The starting design is an antibody Fv modelled against bS6, a protein of the small ribosomal subunit, from Eubacteriales. It lies across the target's sheet, with heavy-chain CDR-H2 tucked between the strands and a neighbouring loop.

The target: MANQYQLITVLNPANGEEAVNSLIESIKSKIESGATIDALDNLGTKHLAYEINDQREGLYLKVVYTADSEFPKEIERVLNITDGVLRYLTVRVSE

The starting design: VH: QVQLVQSGAEVKKPGSSVKVSCKASGGTFRKSYFGWVRQAPGQGLEWMGVIYPYIGLVDYPQRFQGRVTITADESTATAYMELRSLRSDDTAVYYCARGNDWLGSPLASAYWGQGTLVTVSS VL: DIQMTQSPSSLSASVGDRVTITCRASDMIGFLLNWYQHKPGEAPKLLIYSAYKLHTGVPSRFSGSGSGTDFTLTINNLQPEDFATYYCQQADFLPYSFGGGTKVEIK

Backbone model:
Amino acid sequence: MANQYQLITVLNPANGEEAVNSLIESIKSKIESGATIDALDNLGTKHLAYEINDQREGLYLKVVYTADSEFPKEIERVLNITDGVLRYLTVRVSE
Amino acid sequence: QVQLVQSGAEVKKPGSSVKVSCKASGGTFRKSYFGWVRQAPGQGLEWMGVIYPYIGLVDYPQRFQGRVTITADESTATAYMELRSLRSDDTAVYYCARGNDWLGSPLASAYWGQGTLVTVSS
Amino acid sequence: DIQMTQSPSSLSASVGDRVTITCRASDMIGFLLNWYQHKPGEAPKLLIYSAYKLHTGVPSRFSGSGSGTDFTLTINNLQPEDFATYYCQQADFLPYSFGGGTKVEIK
């Protein structure tokens, strides 16, 4: 049974625009390897409510995707070891 | 289930600030957001902003930019909304709201606080 | 910012009627469109989420539909307890936003 999920990632913008765009494309490709992307929105660089890893700003990328129930853990495992990912939050959007 | 308990009613003078608290119990603090909504007498619901505590995301409508600050404290499971430079038309009932990740739709506010009346009068 | 326009702003109906409330977005949104019921003296109550999904505990006489810019809440077999103001809210793009509300009055 496929479910829809929303993933919001907080990306480190400090290495510049080109590096961040490359990271976005890498994340998109990794998600596409096991899911259908329903929406991908770059919400832009925002001032963080608090410092994360000495950063006061983060670039927020929102991805809504459809996958089987095991895939979110798989993609989160990849994100945990991906340089430039400060934080992420996955929630299930539908039943 | 998630319960949201807000701080009590306040009476304020124009030009001052108010800080309303919203303590969550039950559910998972990290996985959801706190939204803030107000309703002035005779008016509709007005979105004031949101915080996603774990990912550090805050956002406000343009009309509140510069006057509102929304914060959260994970250790006490409490969110705060501070509205500065109060005017009489800020008199309203202020609500906090959350989604519930158990239902798979944290973007819809399934849980609401009881409301906090803030009265701004000279 | 996305503006949400509801129509009508108010309506009167009898118990047993079918009523329809519409909500229109100023630009295309996804599917994260919610409907809330609000009665004086109470906190708002979630009815429909993701345009068409019924929240737990909400009577099946409520239903939602729509996509893109046009969304509809339908109440079949209107009951006395359905007297309230109804609001749509989009949650696709920050900042989120409410419609202006539709007051449903029971004759």
């Amino acid at each position: 049974m496929a479910n829809q999920y929303q993933l919001i990632t907080v990306l480190n913008p400090a290495n510049g625009e080109e590096a961040v765009n490359s990271l976005i494309e890498s994340i998109k490709s990794k998600i596409e390897s096991g899911a259908t992307i329903d929406a991908l929105d770059n919400l832009g660089t925002k001032h963080l409510a608090y410092e994360i890893n000495d950063q006061r700003e983060g670039l927020y990328l929102k991805v809504v995707y459809t996958a089987d129930s095991e895939f979110p853990k798989e993609i989160e495992r990849v994100l945990n070891i991906t340089d430039g990912v400060l934080r992420y939050l996955t929630v299930r959007v539908s039943e | 289930q998630v319960q949201l308990v807000q701080s009590g009613a306040e009476v304020k003078k124009p030009g001052s600030s108010v800080k309303v608290s919203c303590k969550a119990s039950g559910g998972t603090f990290r996985k959801s957001y706190f939204g803030w909504v107000r309703q002035a007498p005779g008016q509709g619901l007005e979105w004031m902003g949101v915080i996603y505590p774990y990912i550090g995301l805050v956002d406000y409508p343009q009309r509140f930019q510069g006057r509102v600050t929304i914060t959260a404290d994970e250790s006490t499971a409490t969110a705060y909304m501070e509205l500065r430079s109060l005017r009489s038309d800020d008199t309203a009932v202020y609500y906090c709201a959350r989604g519930n990740d158990w239902l798979g739709s944290p973007l819809a506010s399934a849980y609401w606080g009881q409301g906090t009346l803030v009265t701004v009068s000279s | 910012d996305i503006q949400m326009t509801q129509s009508p702003s108010s309506l009167s109906a009898s118990v047993g009627d079918r009523v329809t409330i519409t909500c229109r977005a100023s630009d295309m949104i996804g599917f994260l469109l919610n409907w809330y019921q609000h009665k004086p003296g109470e906190a708002p109550k979630l009815l429909i989420y993701s345009a068409y999904k019924l929240h737990t505990g909400v009577p099946s006489r409520f239903s939602g539909s729509g996509s893109g810019t046009d969304f509809t809440l339908t109440i079949n077999n209107l009951q006395p307890e359905d007297f309230a103001t109804y609001y749509c809210q989009q949650a696709d793009f920050l900042p989120y936003s409410f419609g202006g509300g539709t007051k449903v009055e029971i004759k």

H: and L: mark the binder's heavy and light chains, each numbered sequentially; residues without a prefix are the target's. H:Ile55 nestles among Ile8, Val10, Tyr60 and Tyr88, while the CDR-H2 backbone hydrogen-bonds to Ala49, Tyr50, Tyr60 and Arg87. CDR-H3 rests on Val91 and Gln6, and L:Phe31 on Gln4 and Val64.

Every structure and every effect on binding here is a computational call, not a measurement. Each variant is built on and compared with the best design so far, and its swaps are kept only if it does better.

Is predicted binding diminished with aspartate in place of H:Lys31 and threonine in place of H:Ser105? Yes, greatly. The original residues only graze the strand from Leu89 to Val93, yet the variant has no reliable placement on the target. Such faint contacts do not explain the loss.

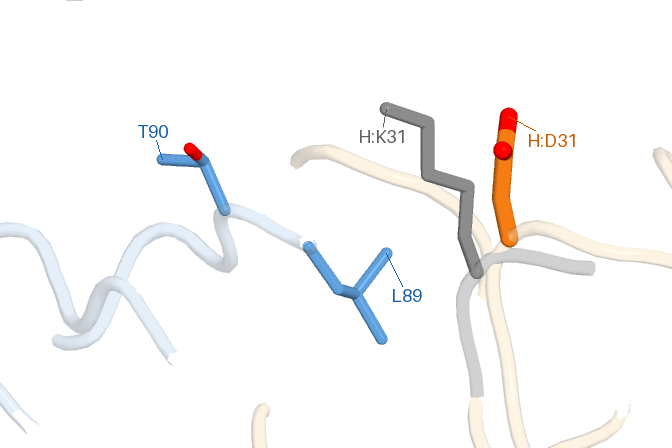
Aspartate in place of H:Lys31 near Leu89 and Thr90, with the old side chain gray, the new one orange and target residues blue. These views use one predicted model apiece and draw its polar contacts as dashes; the text counts only contacts that most of the models share.

What do histidine in place of H:Leu57 and phenylalanine in place of H:Leu107 do to predicted affinity? They reduce it sharply. The leucines lie against Lys46 and Tyr60, and against Gln6, respectively; with the rings, the binding position becomes uncertain. Either ring may fit poorly where a flexible leucine sits.

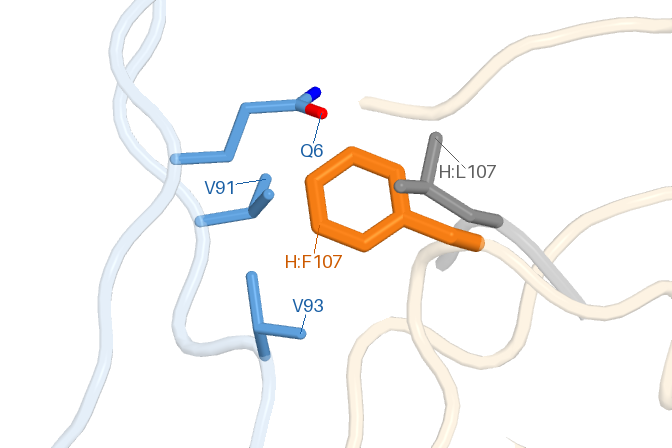
Phenylalanine in place of H:Leu107, laid onto the earlier pose, with Gln6, Val91 and Val93.

Would tryptophan in place of H:Tyr54 and proline in place of H:Gly104 hurt the binder's grip? No, it is predicted to hold about steady. Tryptophan keeps tyrosine's contacts with Tyr50 and Arg87 and hydrogen-bonds to the Tyr88 backbone, while proline reaches Glu95. Contacts with Gln6, Val64 and Ser94 lapse, perhaps cancelling the gains.

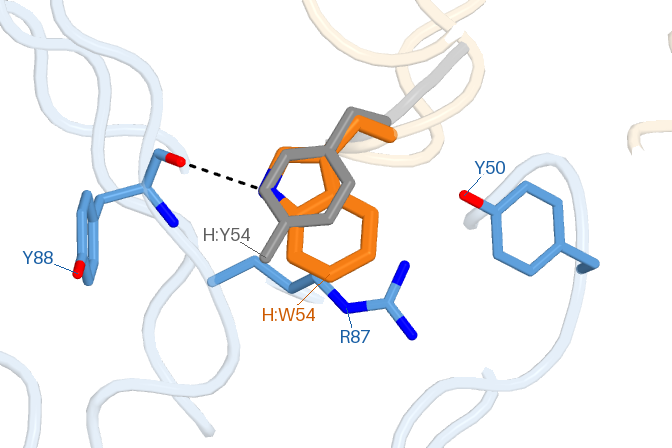
Tryptophan in place of H:Tyr54, with Tyr50, Arg87 and Tyr88.

Up, down or flat: where does computed binding go with valine in place of H:Leu57 and lysine in place of L:Phe93? Far down. No trustworthy pose emerges. Valine may be too short to span Lys46 and Tyr60, though the swap at L:93, which only brushed Asp41, could also be responsible.

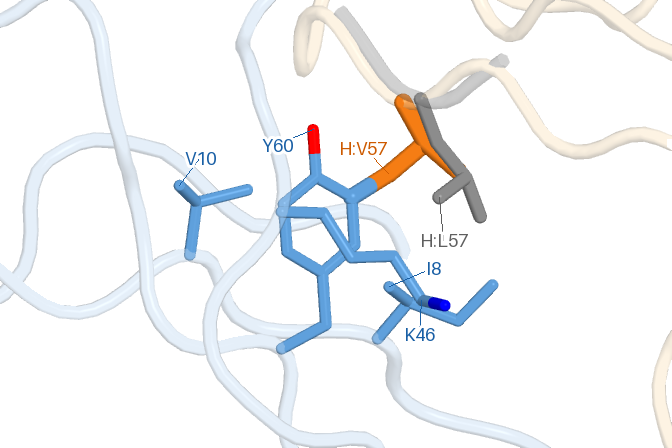
Valine in place of H:Leu57, with Ile8, Val10, Lys46 and Tyr60.

Is modelled binding diminished with isoleucine in place of H:Lys31, asparagine in place of H:Gly56 and glycine in place of L:Asp92? Yes, severely. The complex cannot be placed with confidence. The glycine's backbone bonds to Ala49 and Tyr60, and the aspartate's to Lys62. Asparagine might crowd the target's loop, but the three swaps cannot be separated.

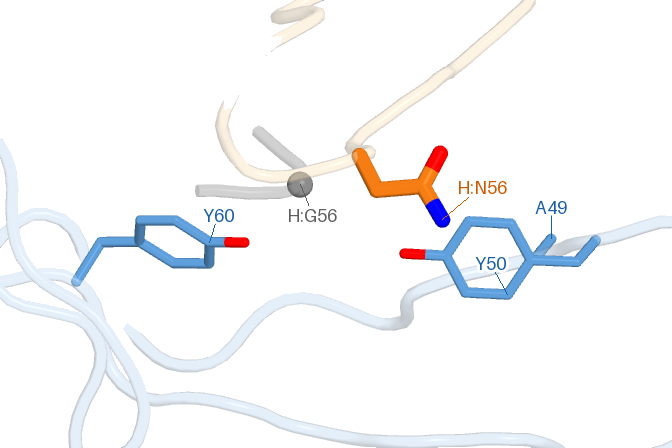
Asparagine in place of H:Gly56, with Ala49, Tyr50 and Tyr60.

What do alanine in place of H:Gly56 and glycine in place of H:Pro106 do to predicted affinity? They raise it greatly, and both are kept. Alanine preserves the backbone bonds and adds packing against Leu48, Ala49 and Tyr50, its methyl apparently filling a small gap. Glycine gives up proline's hold on Val91, while H:Lys31, H:Tyr52 and H:Ile55 close around Leu89. Either swap could drive this resettling.

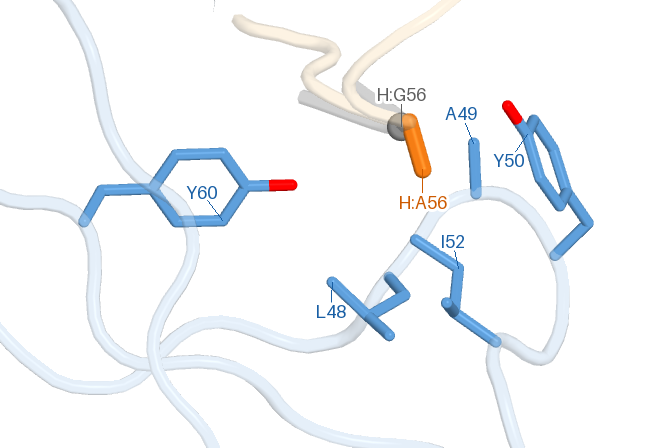
Alanine in place of H:Gly56, with Leu48, Ala49, Tyr50, Ile52 and Tyr60.

Would leucine in place of H:Tyr54, asparagine in place of H:Leu107 and isoleucine in place of L:Gly30 hurt the grip? Yes, they are predicted to weaken it. Leucine trades Arg87 for Leu89, and asparagine trades Val91 and Val93 for a hydrogen bond to Gln6. Isoleucine reaches Ala39, but L:Tyr52 loses its bond to Ser94. The losses seem to outweigh the gains.

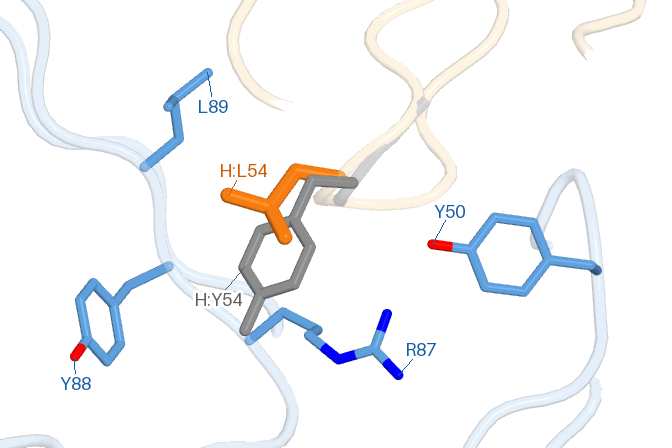
Leucine in place of H:Tyr54, with Tyr50, Arg87, Tyr88 and Leu89.

Up, down or flat for computed binding, with serine in place of H:Trp102 and glutamate in place of H:Leu103? Up, and both are carried forward. Neither old residue holds the target steadily, nor does the serine. Glutamate, however, forms a salt bridge with Arg92. That charge pairing is the likelier cause, though shedding a bulky tryptophan may help.

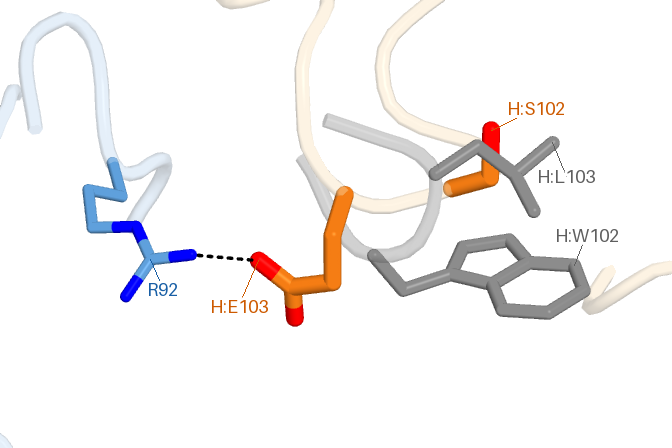
Glutamate in place of H:Leu103 and serine in place of H:Trp102, with Arg92.

Is predicted binding diminished with leucine in place of H:Tyr54 and isoleucine in place of L:Gly30? Yes, by a wide margin. Again Leu89 and Ala39 are gained while Arg87 and the Ser94 bond are surrendered. L:Leu32 also leaves Val93, and H:Arg30 comes near the like-charged Arg87. The isoleucine may be nudging the light chain out of position.

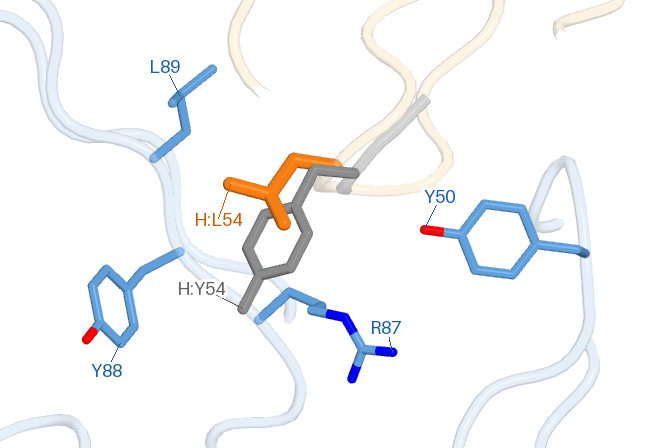
Leucine in place of H:Tyr54, with Tyr50, Arg87, Tyr88 and Leu89.

What becomes of predicted affinity with tyrosine in place of H:Lys31, methionine in place of H:Glu103 and tyrosine in place of H:Leu107? It falls steeply. Position H:31 still meets Leu89, and H:Tyr107 adds Gln6 and Ile8. But methionine cannot form the Arg92 salt bridge, and H:Tyr52 and L:Tyr52 let go of Leu89 and Ser94. Extra bulk may displace useful neighbours.

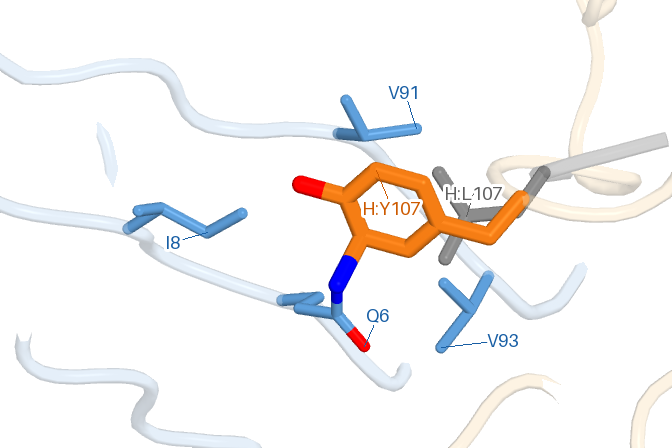
Tyrosine in place of H:Leu107, with Gln6, Ile8, Val91 and Val93.

Would arginine in place of H:Lys31 and phenylalanine in place of H:Leu57 hurt the grip? Yes, the modelled grip is much weaker. Arginine stays on Leu89, and phenylalanine adds Leu43 to Lys46 and Tyr60. The heavy chain gains contacts elsewhere too, while the light chain loses some at Val93 and Ser94. The contacts alone hardly explain so large a drop.

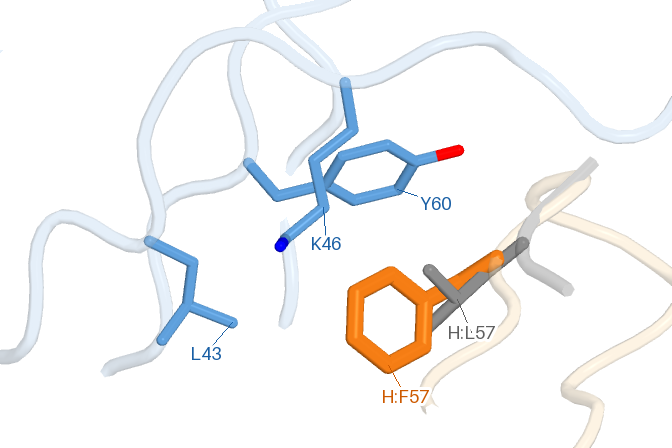
Phenylalanine in place of H:Leu57, with Leu43, Lys46 and Tyr60.

Up, down or flat for computed binding, with leucine in place of both H:Tyr54 and H:Ile55, and glycine in place of L:Phe31? About flat. This time H:Leu54 keeps Arg87 while adding Leu89, and H:Leu55 shifts its packing from Tyr60 to Arg87. Glycine abandons Gln4, Val93 and Ser94, which may offset a better CDR-H2 fit.

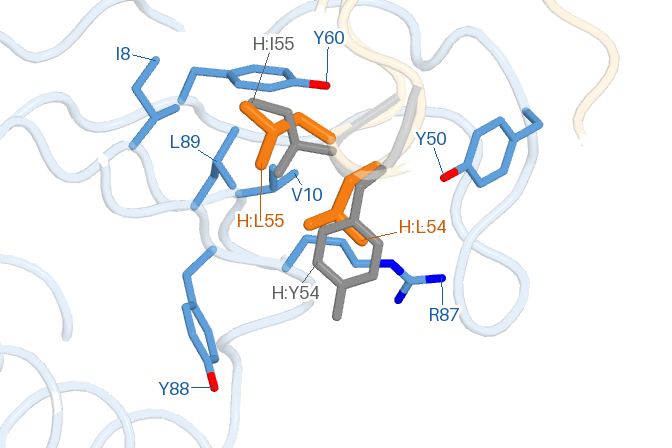
Leucines in place of H:Tyr54 and H:Ile55, with Ile8, Val10, Tyr50, Tyr60, Arg87, Tyr88 and Leu89.

Is predicted binding diminished with alanine in place of H:Pro53 and tyrosine in place of H:Glu103? Yes. Alanine keeps the backbone bond to Tyr50, and tyrosine lies against Tyr5 and Arg92 without the salt bridge. The missing charge may matter, as may the loss of proline's stiffness.

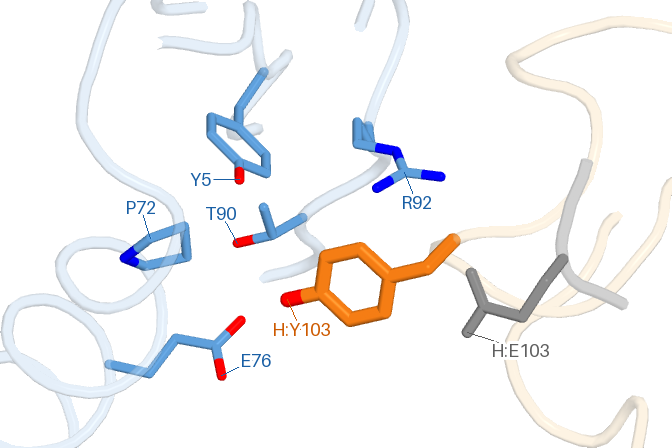
Tyrosine in place of H:Glu103, the old binder laid onto the new pose, with Tyr5, Pro72, Glu76, Thr90 and Arg92.

What do leucine in place of both H:Tyr54 and H:Ile55, and asparagine in place of H:Leu107, do to predicted affinity? They raise it, and all three are kept. The leucines again share Arg87 and Leu89, now with L:Phe31 retained. Asparagine exchanges packing on Val91 and Val93 for an amide hydrogen bond to Gln6, and L:Asp92 gains a salt bridge with Lys62, although H:Arg30 nears Arg87. Since H:Leu54 and H:Asn107 also appear in a weaker variant, their value seems to depend on their company.

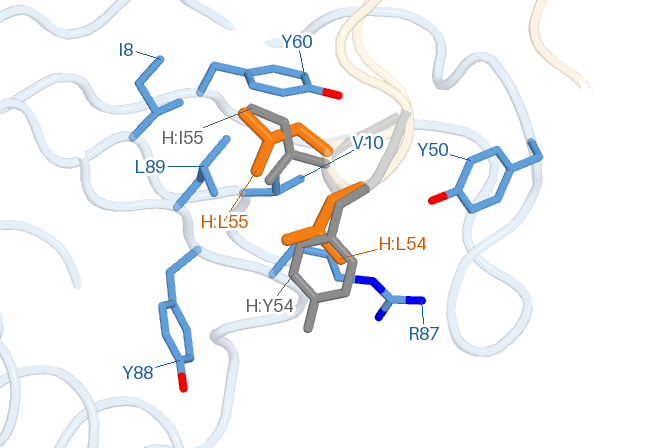
Leucines in place of H:Tyr54 and H:Ile55, with Ile8, Val10, Tyr50, Tyr60, Arg87, Tyr88 and Leu89.

Would aspartate in place of H:Gly104, glycine in place of L:Phe31 and asparagine in place of L:Asp92 hurt the grip? Yes, a weaker hold is expected. Position H:104 finds no lasting partner either way. Glycine vacates Gln4, Val64 and Val93, neutral asparagine keeps only the backbone bond to Lys62, and L:Phe93 leaves Asp41. The light chain's losses probably explain the decline.

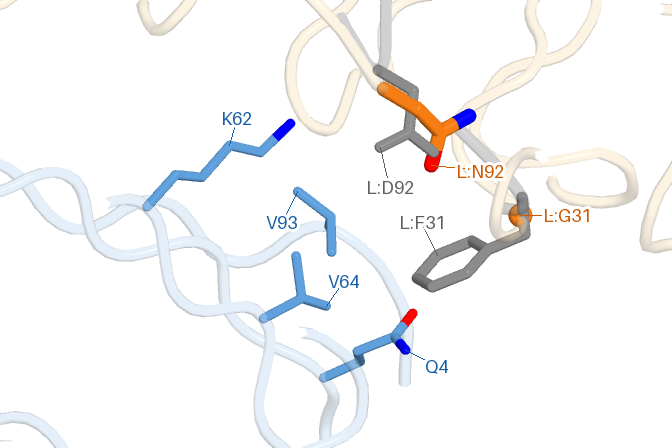
Glycine in place of L:Phe31 and asparagine in place of L:Asp92, with Gln4, Lys62, Val64 and Val93.

Up, down or flat for computed binding, with threonine in place of H:Gly106, tyrosine in place of L:Phe31 and arginine in place of L:Lys53? Well down. Threonine, like glycine, only skims the strand, and arginine settles on Ser94. Tyrosine merely grazes Gln4, perhaps because its hydroxyl suits Val64 and Val93 poorly. H:Asn100 also leaves Val91, and L:Tyr52 loses its Ser94 bond.

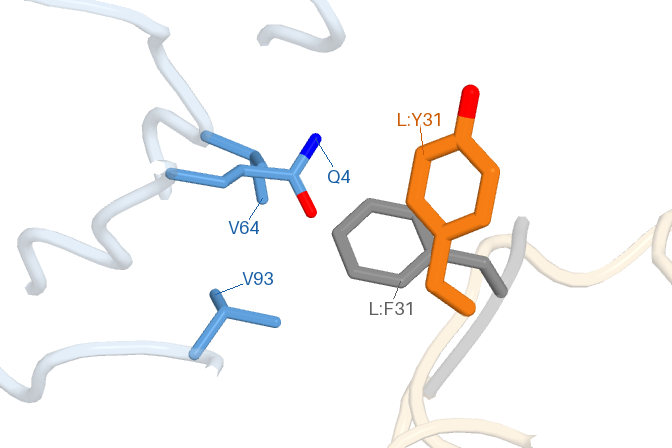
Tyrosine in place of L:Phe31, with Gln4, Val64 and Val93.

Is predicted binding diminished with lysine in place of H:Asn107 and glutamine in place of L:Asp92? Yes. Lysine still bonds to Gln6 and reaches Val93, but brings positive charge near Lys62 just as glutamine reduces that salt bridge to a hydrogen bond. L:Phe31 also loses its seat. Lys62 appears to prefer an acidic neighbour.

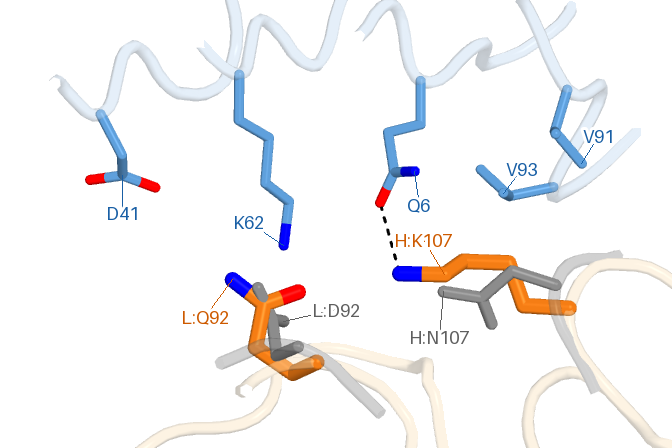
Lysine in place of H:Asn107 and glutamine in place of L:Asp92, with Gln6, Asp41, Lys62, Val91 and Val93.

What do tyrosine in place of H:Asn100 and asparagine in place of H:Glu103 do to predicted affinity? They leave it much the same. Tyrosine keeps Val91, adds Leu89 and hydrogen-bonds to Gln6. Asparagine loses Arg92, while H:Tyr52 and H:Leu55 slip off Leu89 and Arg87. The ring may compensate, so the salt bridge does not look indispensable.

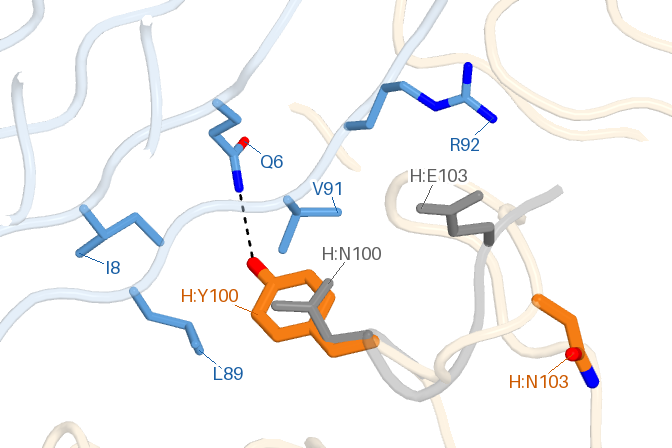
Tyrosine in place of H:Asn100 and asparagine in place of H:Glu103, with Gln6, Ile8, Leu89, Val91 and Arg92.

The best design overall carries H:Leu54, H:Leu55, H:Ala56, H:Ser102, H:Glu103, H:Gly106 and H:Asn107. It has a confidently modelled interface and is predicted to bind far better than the start.

Its sequence: VH: QVQLVQSGAEVKKPGSSVKVSCKASGGTFRKSYFGWVRQAPGQGLEWMGVIYPLLALVDYPQRFQGRVTITADESTATAYMELRSLRSDDTAVYYCARGNDSEGSGNASAYWGQGTLVTVSS VL: DIQMTQSPSSLSASVGDRVTITCRASDMIGFLLNWYQHKPGEAPKLLIYSAYKLHTGVPSRFSGSGSGTDFTLTINNLQPEDFATYYCQQADFLPYSFGGGTKVEIK

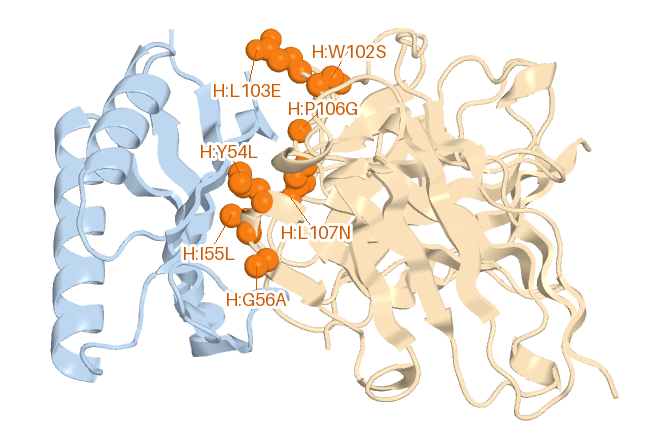
The final complex, target pale blue and binder pale orange, with side chains that differ from the start as orange spheres.

So what does this target want? The predictions favor aliphatic side chains at H:54 and H:55 over the patch formed by Ile8, Val10, Arg87, Tyr88 and Leu89, a small alanine at H:56 against Leu48 and Tyr50, and leucine at H:57 beside Lys46 and Tyr60, with the loop's backbone bonds intact. Around that core they favor glycine at H:106, acids at H:103 and L:92 facing Arg92 and Lys62, a neutral amide at H:107 for Gln6, phenylalanine at L:31 over Val64 and Val93, and L:Tyr52 bonded to Ser94.

They disfavor replacing H:Lys31 or H:Leu57, putting rings or positive charge at H:107, and adding bulk at L:30. These swaps all come in combinations, so each preference is an inference, and added contacts are no promise of a better prediction.